# An antibody against a loop of a PC4 domain protein

An arginine sits beside a serine in a short loop between strands, offering a long, positively charged side chain to anything that approaches. It belongs to our target, a transcriptional coactivator p15 (PC4) C-terminal domain-containing protein from Eubacteriales. The binder is an antibody Fv.

Target sequence: MSSFWDSEELLGKLPKNSREEIHIKQVVKNGKEYLDIRTFWYDPADDTYKPSQKGVTIPFEVIAELKSIIQNIKE

Starting antibody: VH: EVQLQQSGPELVKPGASVKISCKASGYTFTRHYMNWVKQSPEKSLEWIGEMDTLEGEATYNQNFKAKATLTVDQSSSTAYMQLKSLTSEDSAVYYCAREADVRILRAIFGFDVWGTGTTVTVSS VL: DIQMTQSPASLSASVGATVTITCRTSENIKKELAWYQQRQGKSPQLLVYAASNLADGVPSRFSGSGSGTQYSLKINSLQSEDVARYYCQHYKNNQFTFGGGTQLEIK

Structure prediction before any mutation:
């Protein structure tokens, strides 16, 4: 299995464009938790979305601060 | 109504350059790749390249890398293709074409909306 | 690069006839094929996707079929408005490839 993360839970997907999505996952590596926000691209060869190098992995230690910052988004 | 309106016909001399516009309306411009296609007088179709309209990055058919430059202006929802060093072999109708959302077409990439076409005639 | 061969290059048939256009590929493309219709003086339009699914608004007299390396577009009960040029298309390795096209005329 080509899993990079020890475990992962998909929290949601956001649309990006005609062949890409943004996936938001809670992930674990070596006993530590992260939030991974990453562009996934559609691969027609096997009908799957695959991760790209475009993304960020955020340590869970700062998630409360991230949530607070996001609340300041003006719509 | 989704529409791709292209600029009008071009009559140019060999060695010149042209810039063709493709104005999108009726959808969110940055949510679809934009493609360019050449149709020869013999009616063959050749794919020129694709543009990630959000990131502004193009991927080209190798045969067109020295000929075409793709750009976008997100604020006007317009894609552009510049053709340089024109010869009579570049005389063709050029189309922009929107890539359909792969989630709708499942398992393939395809063009669900085509532009009105721009005829380029290179006179000798 | 994938080779896509359409046949016939042209055909002529009467209104009401059934015609078949074929697209052969140099390798198995797993039904990842689209068909386009281009009427004279107009832009191409998506007709069929994923080998057999009709795009919205396409009359049911059109059908697509095939698998592996051979695909067909069939038009039943041919109408005068079906006079057009037809292309197959496939995407692989960051490149779109079109068949050479088939010109359909009415006798």
């Amino acid at each position: 299995m080509s899993s990079f993360w020890d475990s992962e839970e998909l929290l949601g997907k956001l649309p990006k464009n005609s062949r890409e999505e943004i996936h938001i996952k809670q992930v674990v590596k070596n006993g530590k938790e992260y939030l991974d926000i990453r562009t996934f691209w559609y691969d027609p060869a096997d009908d799957t979305y695959k991760p790209s190098q475009k993304g960020v992995t955020i340590p869970f230690e700062v998630i409360a601060e991230l949530k607070s910052i996001i609340q300041n988004i003006k719509e | 109504e989704v529409q791709l309106q292209q600029s009008g016909p071009e009559l140019v001399k060999p060695g010149a350059s042209v810039k063709i516009s493709c104005k999108a309306s009726g959808y969110t411009f940055t949510r679809h790749y934009m493609n360019w296609v050449k149709q020869s007088p013999e009616k063959s179709l050749e794919w020129i390249g694709e543009m990630d309209t959000l990131e502004g990055e193009a991927t080209y058919n190798q045969n067109f890398k020295a000929k075409a430059t793709l750009t976008v202006d997100q604020s006007s929802s317009t894609a552009y293709m510049q053709l340089k060093s024109l010869t009579s072999e570049d005389s063709a109708v050029y189309y922009c074409a929107r890539e359909a959302d792969v989630r709708i077409l499942r398992a393939i990439f395809g063009f669900d909306v085509w532009g009105t076409g721009t005829t380029v005639t290179v006179s000798s | 690069d994938i080779q896509m061969t359409q046949s016939p290059a042209s055909l002529s048939a009467s209104v009401g006839a059934t015609v078949t256009i074929t697209c052969r590929t140099s390798e198995n493309i797993k039904k990842e094929l689209a068909w386009y219709q281009q009427r004279q003086g107009k832009s191409p339009q998506l007709l069929v996707y994923a080998a057999s699914n009709l795009a919205d608004g396409v009359p049911s007299r059109f059908s697509g079929s095939g698998s592996g390396t051979q695909y067909s577009l069939k038009i039943n009960s041919l109408q005068s408005e079906d006079v057009a040029r037809y292309y197959c298309q496939h995407y692989k390795n960051n490149q779109f490839t079109f068949g050479g096209g088939t010109q359909l005329e009415i006798k």

Every structure and outcome here comes from computational prediction of the interface, not from measurement. Numbering is sequential along each chain. Antibody residues are marked VH or VL, and unmarked numbered residues are the target's.

At the start, that arginine, Arg19, forms salt bridges with VH Glu50 and VH Glu99, while Ser18 hydrogen-bonds to the antibody's CDR-H1 and CDR-H3 loops. Each step mutates the incumbent, the best design so far, and is compared with it.

## Around the Ser18–Arg19 loop

Step 1. What do VH Y33I, R103Y and A107T do together?

Prediction: They are expected to hurt badly. In the incumbent, VH Tyr33 lies against Asn17 and Arg19, VH Arg103 pairs with Glu21, and the VH Ala107 backbone bonds to Tyr42. The variant cannot be placed reliably, so no single mutation takes the blame.

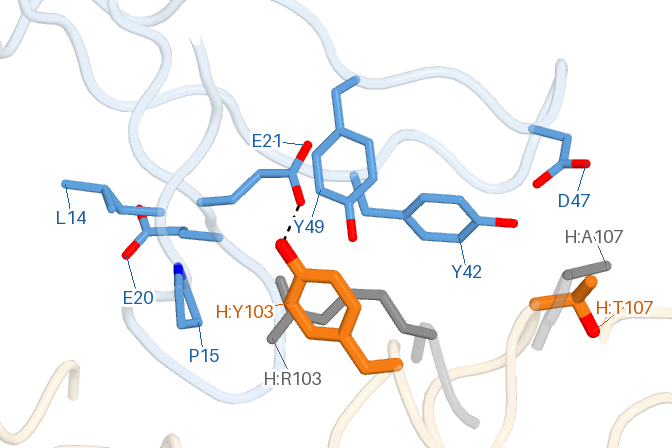
VH R103Y and A107T near Pro15, Glu21, Tyr42 and Tyr49, with old side chains gray, new ones orange and target residues blue. Only one of the repeated predictions is pictured each time, with dashes for its possible hydrogen bonds; some don't hold up in repeat predictions, and the text doesn't count them.

Step 2. How does VH D52Y fare?

Prediction: It is predicted to destabilize the complex. VH Asp52 sits near Glu20, so removing its negative charge looks attractive. The variant has no dependable pose, however, and the cause stays open.

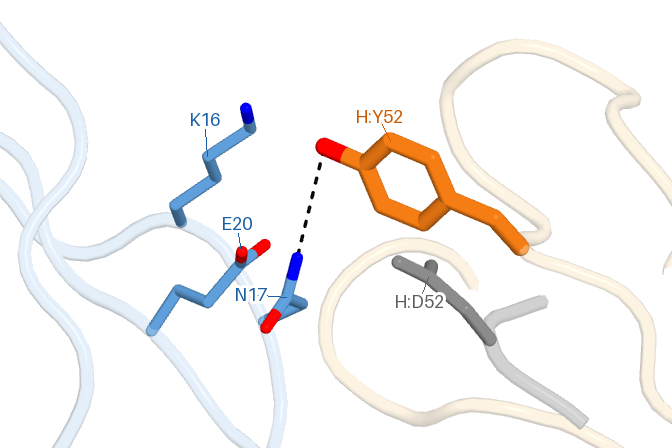
VH D52Y beside Lys16, Asn17 and Glu20.

Step 3. What about VH Y33I, D52Y and G110L?

Prediction: This is expected to be a stronger binder, and it becomes the incumbent. VH Tyr52 hydrogen-bonds to Arg19 and rests against Glu20, replacing the like-charge pairing. VH Ile33 keeps the backbone bond to Ser18 and contact with Arg19, while VH Leu110 makes no lasting target contact. Elsewhere, VH Arg106 gains a salt bridge to Asp47 and bonds to Tyr42 in place of VH Ala107.

Since VH D52Y alone is predicted to hurt, context matters. Perhaps the smaller isoleucine makes room for the new ring, but no variant isolates that effect.

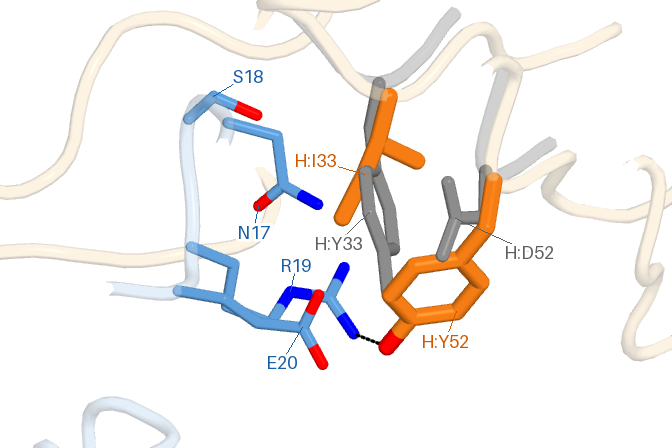
VH Y33I and D52Y with Asn17, Ser18, Arg19 and Glu20.

Step 4. What happens with VH E99H?

Prediction: The mutation is expected to hurt. Histidine keeps the hydrogen bond to Ser18 and touches Arg19, but the salt bridge is gone. Arg19 also loses its bonds to VH Glu50 and VH Tyr52, suggesting that VH Glu99 positions the arginine for its other partners.

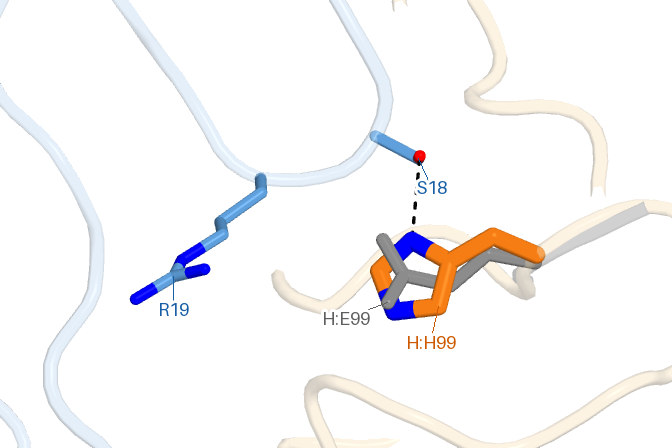
VH E99H next to Ser18 and Arg19.

## CDR-H3 and the target's strands

Step 5. Does VH I108L make a difference?

Prediction: Expected binding is about the same, and the incumbent stays. Isoleucine contacts Arg19 and Pro44, whereas leucine contacts Tyr42 and Pro44. VH Phe109 picks up contact with Arg19, so the hydrophobic packing seems simply to be redistributed.

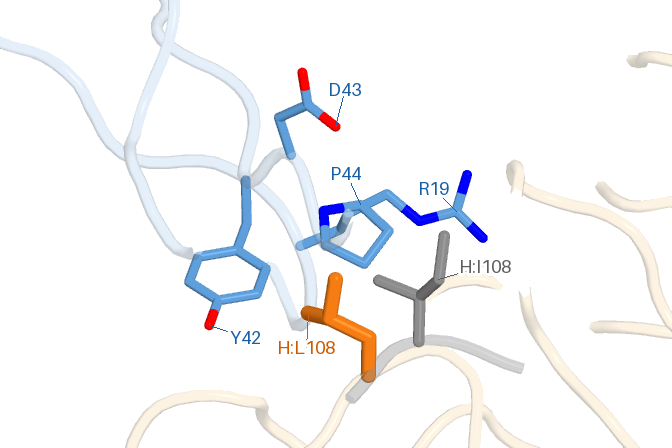
VH I108L among Arg19, Tyr42, Asp43 and Pro44.

Step 6. What follows from VH R103M?

Prediction: A weaker binder is expected. The arginine forms a salt bridge with Glu21 and hydrogen-bonds to the backbone of Asn17 and Glu20. Methionine, long but uncharged, settles against Tyr49 instead, which apparently does not repay the lost polar contacts.

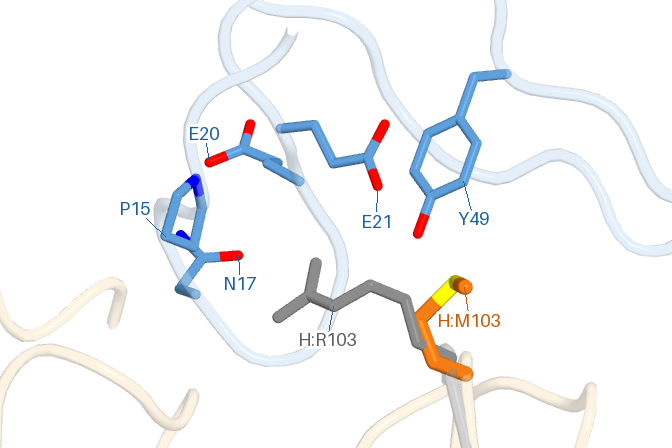
VH R103M with Asn17, Glu20, Glu21 and Tyr49.

## The central loop and the Asp47 edge

Step 7. How do VH I33A, Y52D and E99D work out?

Prediction: They are predicted to destabilize the complex severely. The original residues all contact Arg19, and each replacement is shorter. They may no longer reach it, though the modelled arrangement is too uncertain to tell.

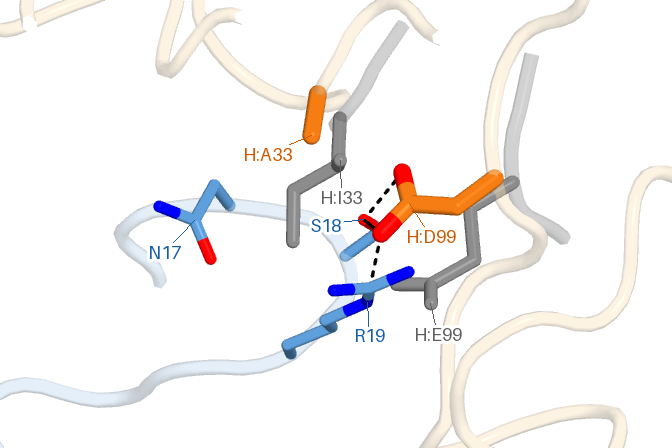
VH E99D and I33A near Asn17, Ser18 and Arg19.

Step 8. What comes of VH R31S, I33K and Y52K?

Prediction: The result is expected to be a much weaker binder. The incumbent uses these positions to hold Ser18 and Arg19. Lysines beside Arg19 could repel it, but there is no trustworthy pose to confirm this.

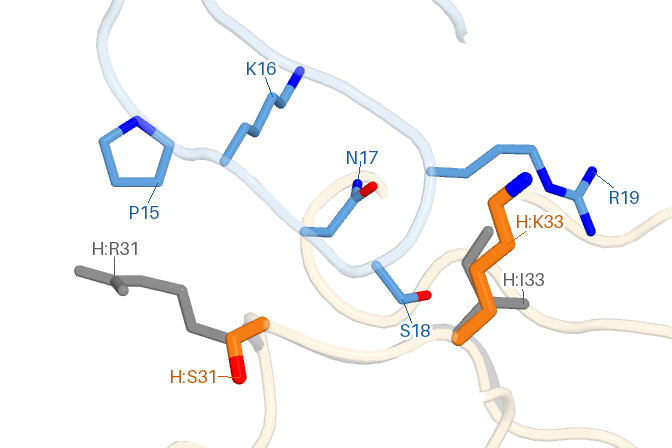
VH I33K and R31S, laid onto the incumbent's pose, beside Pro15 through Arg19.

Step 9. What does VH R106Y do?

Prediction: It is expected to hurt. The backbone bond to Tyr42 survives, but neutral tyrosine cannot keep the salt bridge to Asp47. That loss probably outweighs a new contact between VH Arg103 and Pro15.

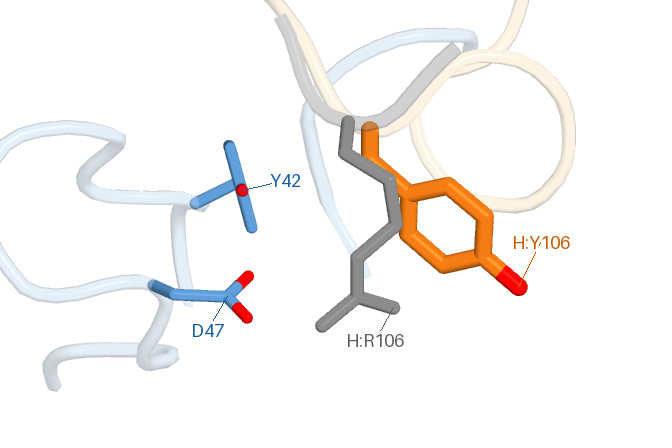
VH R106Y with Tyr42 and Asp47.

Step 10. And VH E55Q, E99Q and V102M?

Prediction: A large destabilization is predicted. In the incumbent, the glutamates pair with Lys16 and Arg19, and VH Val102 nestles against Ser18, Arg19 and Tyr42. Lost charge or added bulk could be responsible, but the variant's placement is unresolved.

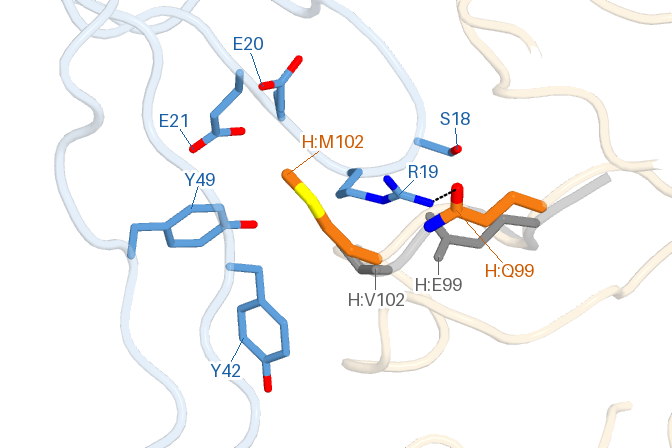
VH V102M and E99Q around Ser18, Arg19, Tyr42 and Tyr49.

## The VL side and CDR-H1

Step 11. What is the effect of VH T53P and I104V with VL Y91R?

Prediction: The set is predicted to stabilize the complex and is carried forward. Neither VH position touches the target steadily, before or after. VL Tyr91 has by now lost its initial bond to Arg19, and its replacement puts a positive charge near that arginine, normally a liability.

Packing shifts nearby: VH Glu99 gains contact with Arg19, VH Asp101 with Ser18 and VH Arg103 with Pro15, while VH His32 and VH Val102 lose packing against the loop. These contacts do not clearly explain the gain or single out a mutation.

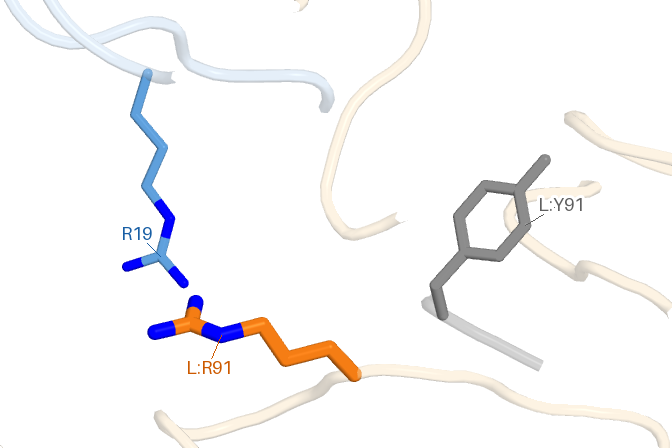
VL Y91R beside Arg19.

Step 12. How do VH E99D and I108P fare with VL E32Q?

Prediction: They are expected to hurt greatly. Beforehand, VH Glu99 holds Ser18 and Arg19, while VH Ile108 and VL Glu32 both touch Pro44. No reliable pose emerges afterward, so a shortened acid and a proline-constrained loop are only possible causes.

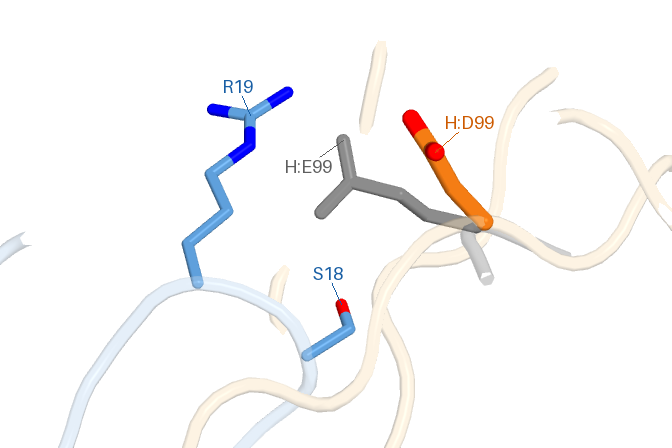
VH E99D, laid onto the incumbent's pose, with Ser18 and Arg19.

Step 13. What about VH R31K, A100V and V102S?

Prediction: This variant is expected to be a weaker binder. VH Ser102 adds hydrogen bonds to Tyr49 and the Ser18 backbone, and VH Val100 only grazes Ser18, as alanine does. However, VH Lys31 lacks the arginine's contact with Pro15, and VH Arg103 releases the backbone of Asn17 and Glu20. New hydrogen bonds need not add up to a better interface.

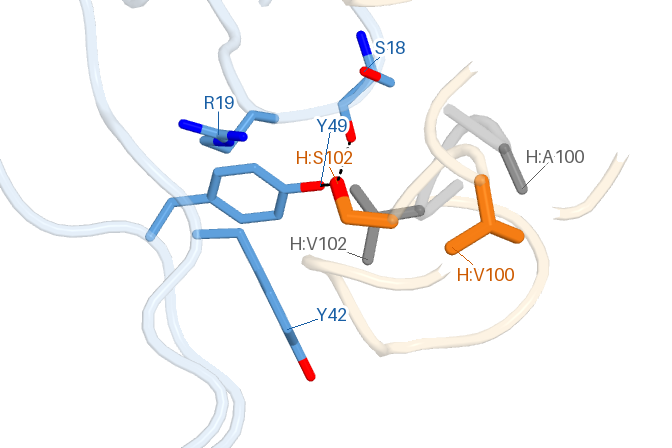
VH V102S and A100V with Ser18, Arg19, Tyr42 and Tyr49.

Step 14. Where does VH R31E lead?

Prediction: It is predicted to destabilize the complex. The backbone bond to Ser18 remains, but contact with Pro15 disappears, and VL Glu32 leaves Pro44. As with lysine in the previous step, losing the arginine's fit against Pro15 may contribute.

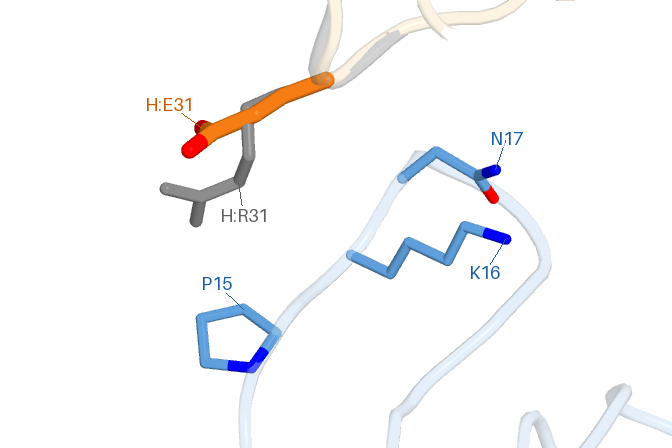
VH R31E near Pro15, Lys16 and Asn17.

## Along CDR-H3

Step 15. What does VH I108N change?

Prediction: Binding is expected to be essentially unchanged, so the incumbent remains. Asparagine trades packing against Arg19, Tyr42 and Pro44 for a hydrogen bond to the Tyr42 backbone. VH Arg106 also recovers its Asp47 salt bridge, which has lapsed in the incumbent. A hydrophobic side chain appears optional here.

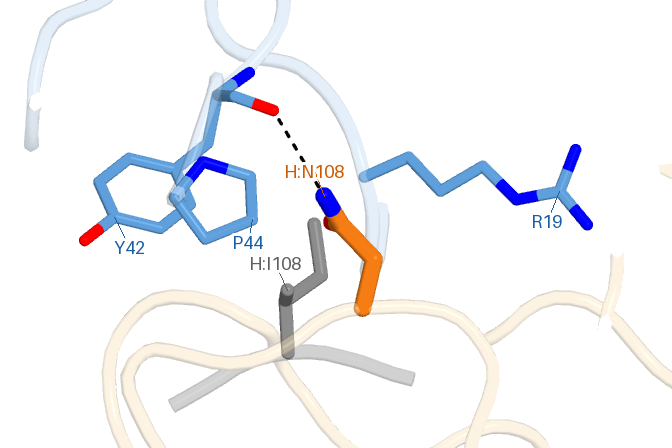
VH I108N among Arg19, Tyr42 and Pro44.

Step 16. What happens with VH E55Q, D101Y and R103L?

Prediction: A far weaker binder is expected. The mutations remove the charges that pair with Lys16 and Glu21 and put a large ring where VH Asp101 touches Ser18. The new contacts cannot be read with confidence, though step 6 suggests that losing VH Arg103 is part of the cost.

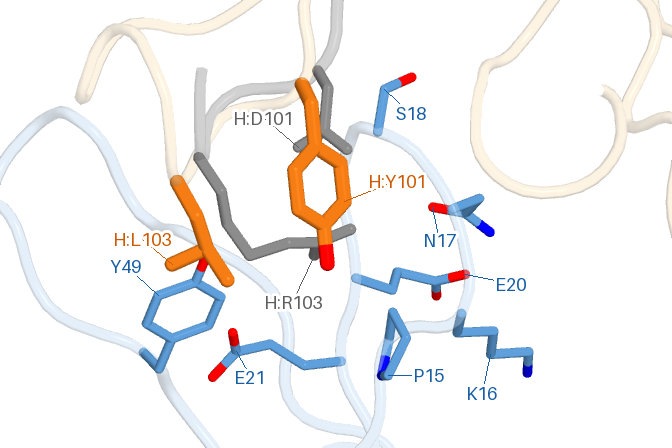
VH R103L and D101Y near Pro15, Asn17, Ser18, Glu20 and Glu21.

Step 17. How does VH E99L turn out?

Prediction: Leucine is expected to hurt. It still touches Ser18 and bonds to it through the backbone, but offers Arg19 no countercharge. As with histidine, the VH Glu50 salt bridge goes too, again pointing to an interdependent network around Arg19.

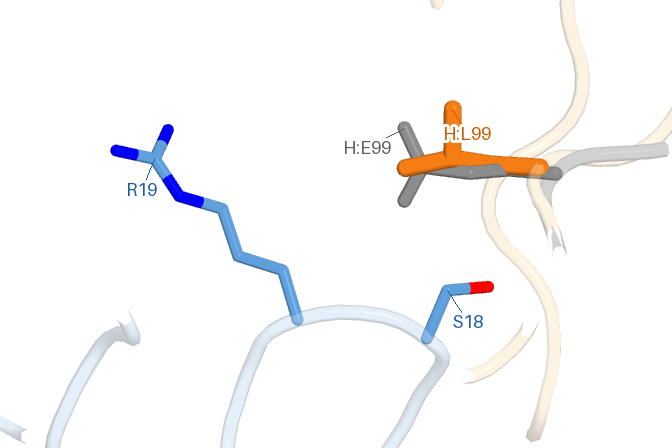
VH E99L beside Ser18 and Arg19.

Step 18. What comes of VH A107G?

Prediction: Glycine is expected to help, and it is kept. The incumbent's alanine has no stable target contact, whereas the glycine backbone hydrogen-bonds to Tyr42. VH Phe109 gains packing against Tyr42 and VH Arg106 pairs with Asp47, although VH Ile108 loses its contacts. Glycine's backbone freedom plausibly lets the loop settle differently.

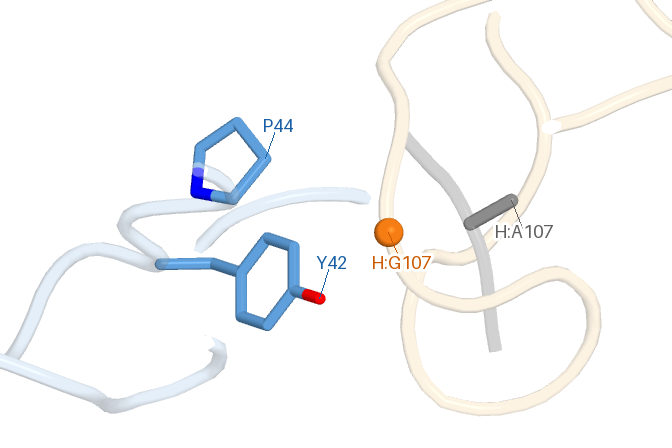
VH A107G with Tyr42 and Pro44.

## The whole interface

The best design is the one from step 18, carrying VH Y33I, D52Y, T53P, I104V, A107G and G110L, plus VL Y91R. It is expected to be a much stronger binder than the start, and its interface is modelled with confidence.

Final antibody: VH: EVQLQQSGPELVKPGASVKISCKASGYTFTRHIMNWVKQSPEKSLEWIGEMYPLEGEATYNQNFKAKATLTVDQSSSTAYMQLKSLTSEDSAVYYCAREADVRVLRGIFLFDVWGTGTTVTVSS VL: DIQMTQSPASLSASVGATVTITCRTSENIKKELAWYQQRQGKSPQLLVYAASNLADGVPSRFSGSGSGTQYSLKINSLQSEDVARYYCQHRKNNQFTFGGGTQLEIK

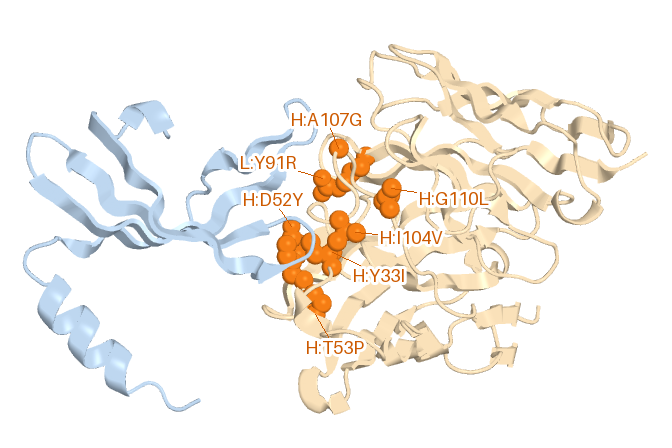
The final complex, with the target pale blue, the antibody pale orange and side chains that differ from the start as orange spheres.

The predictions favor an acidic setting for Arg19, built from VH Glu50 and VH Glu99, with a hydrogen bond from VH Tyr52. That tyrosine is favored in the company of VH Ile33 and VH Leu110, but not alone. Ser18 is held by VH Glu99 and by backbone bonds from VH positions 31, 33 and 102.

Around this center, they favor complementary charges: VH Arg103 for Glu21, VH Arg106 for Asp47 and, though never tested alone, VH Glu55 for Lys16. VH Arg31 suits Pro15, while a flexible VH Gly107 and an aromatic VH Phe109 suit the Tyr42 and Pro44 patch. VH position 108 accepts isoleucine, leucine or asparagine about equally.

The predictions disfavor replacing the arginines at VH 31, 103 and 106, even when backbone bonds survive. They also argue against disturbing VH Glu99: every variant that changes it, alone or in combination, is expected to bind more weakly.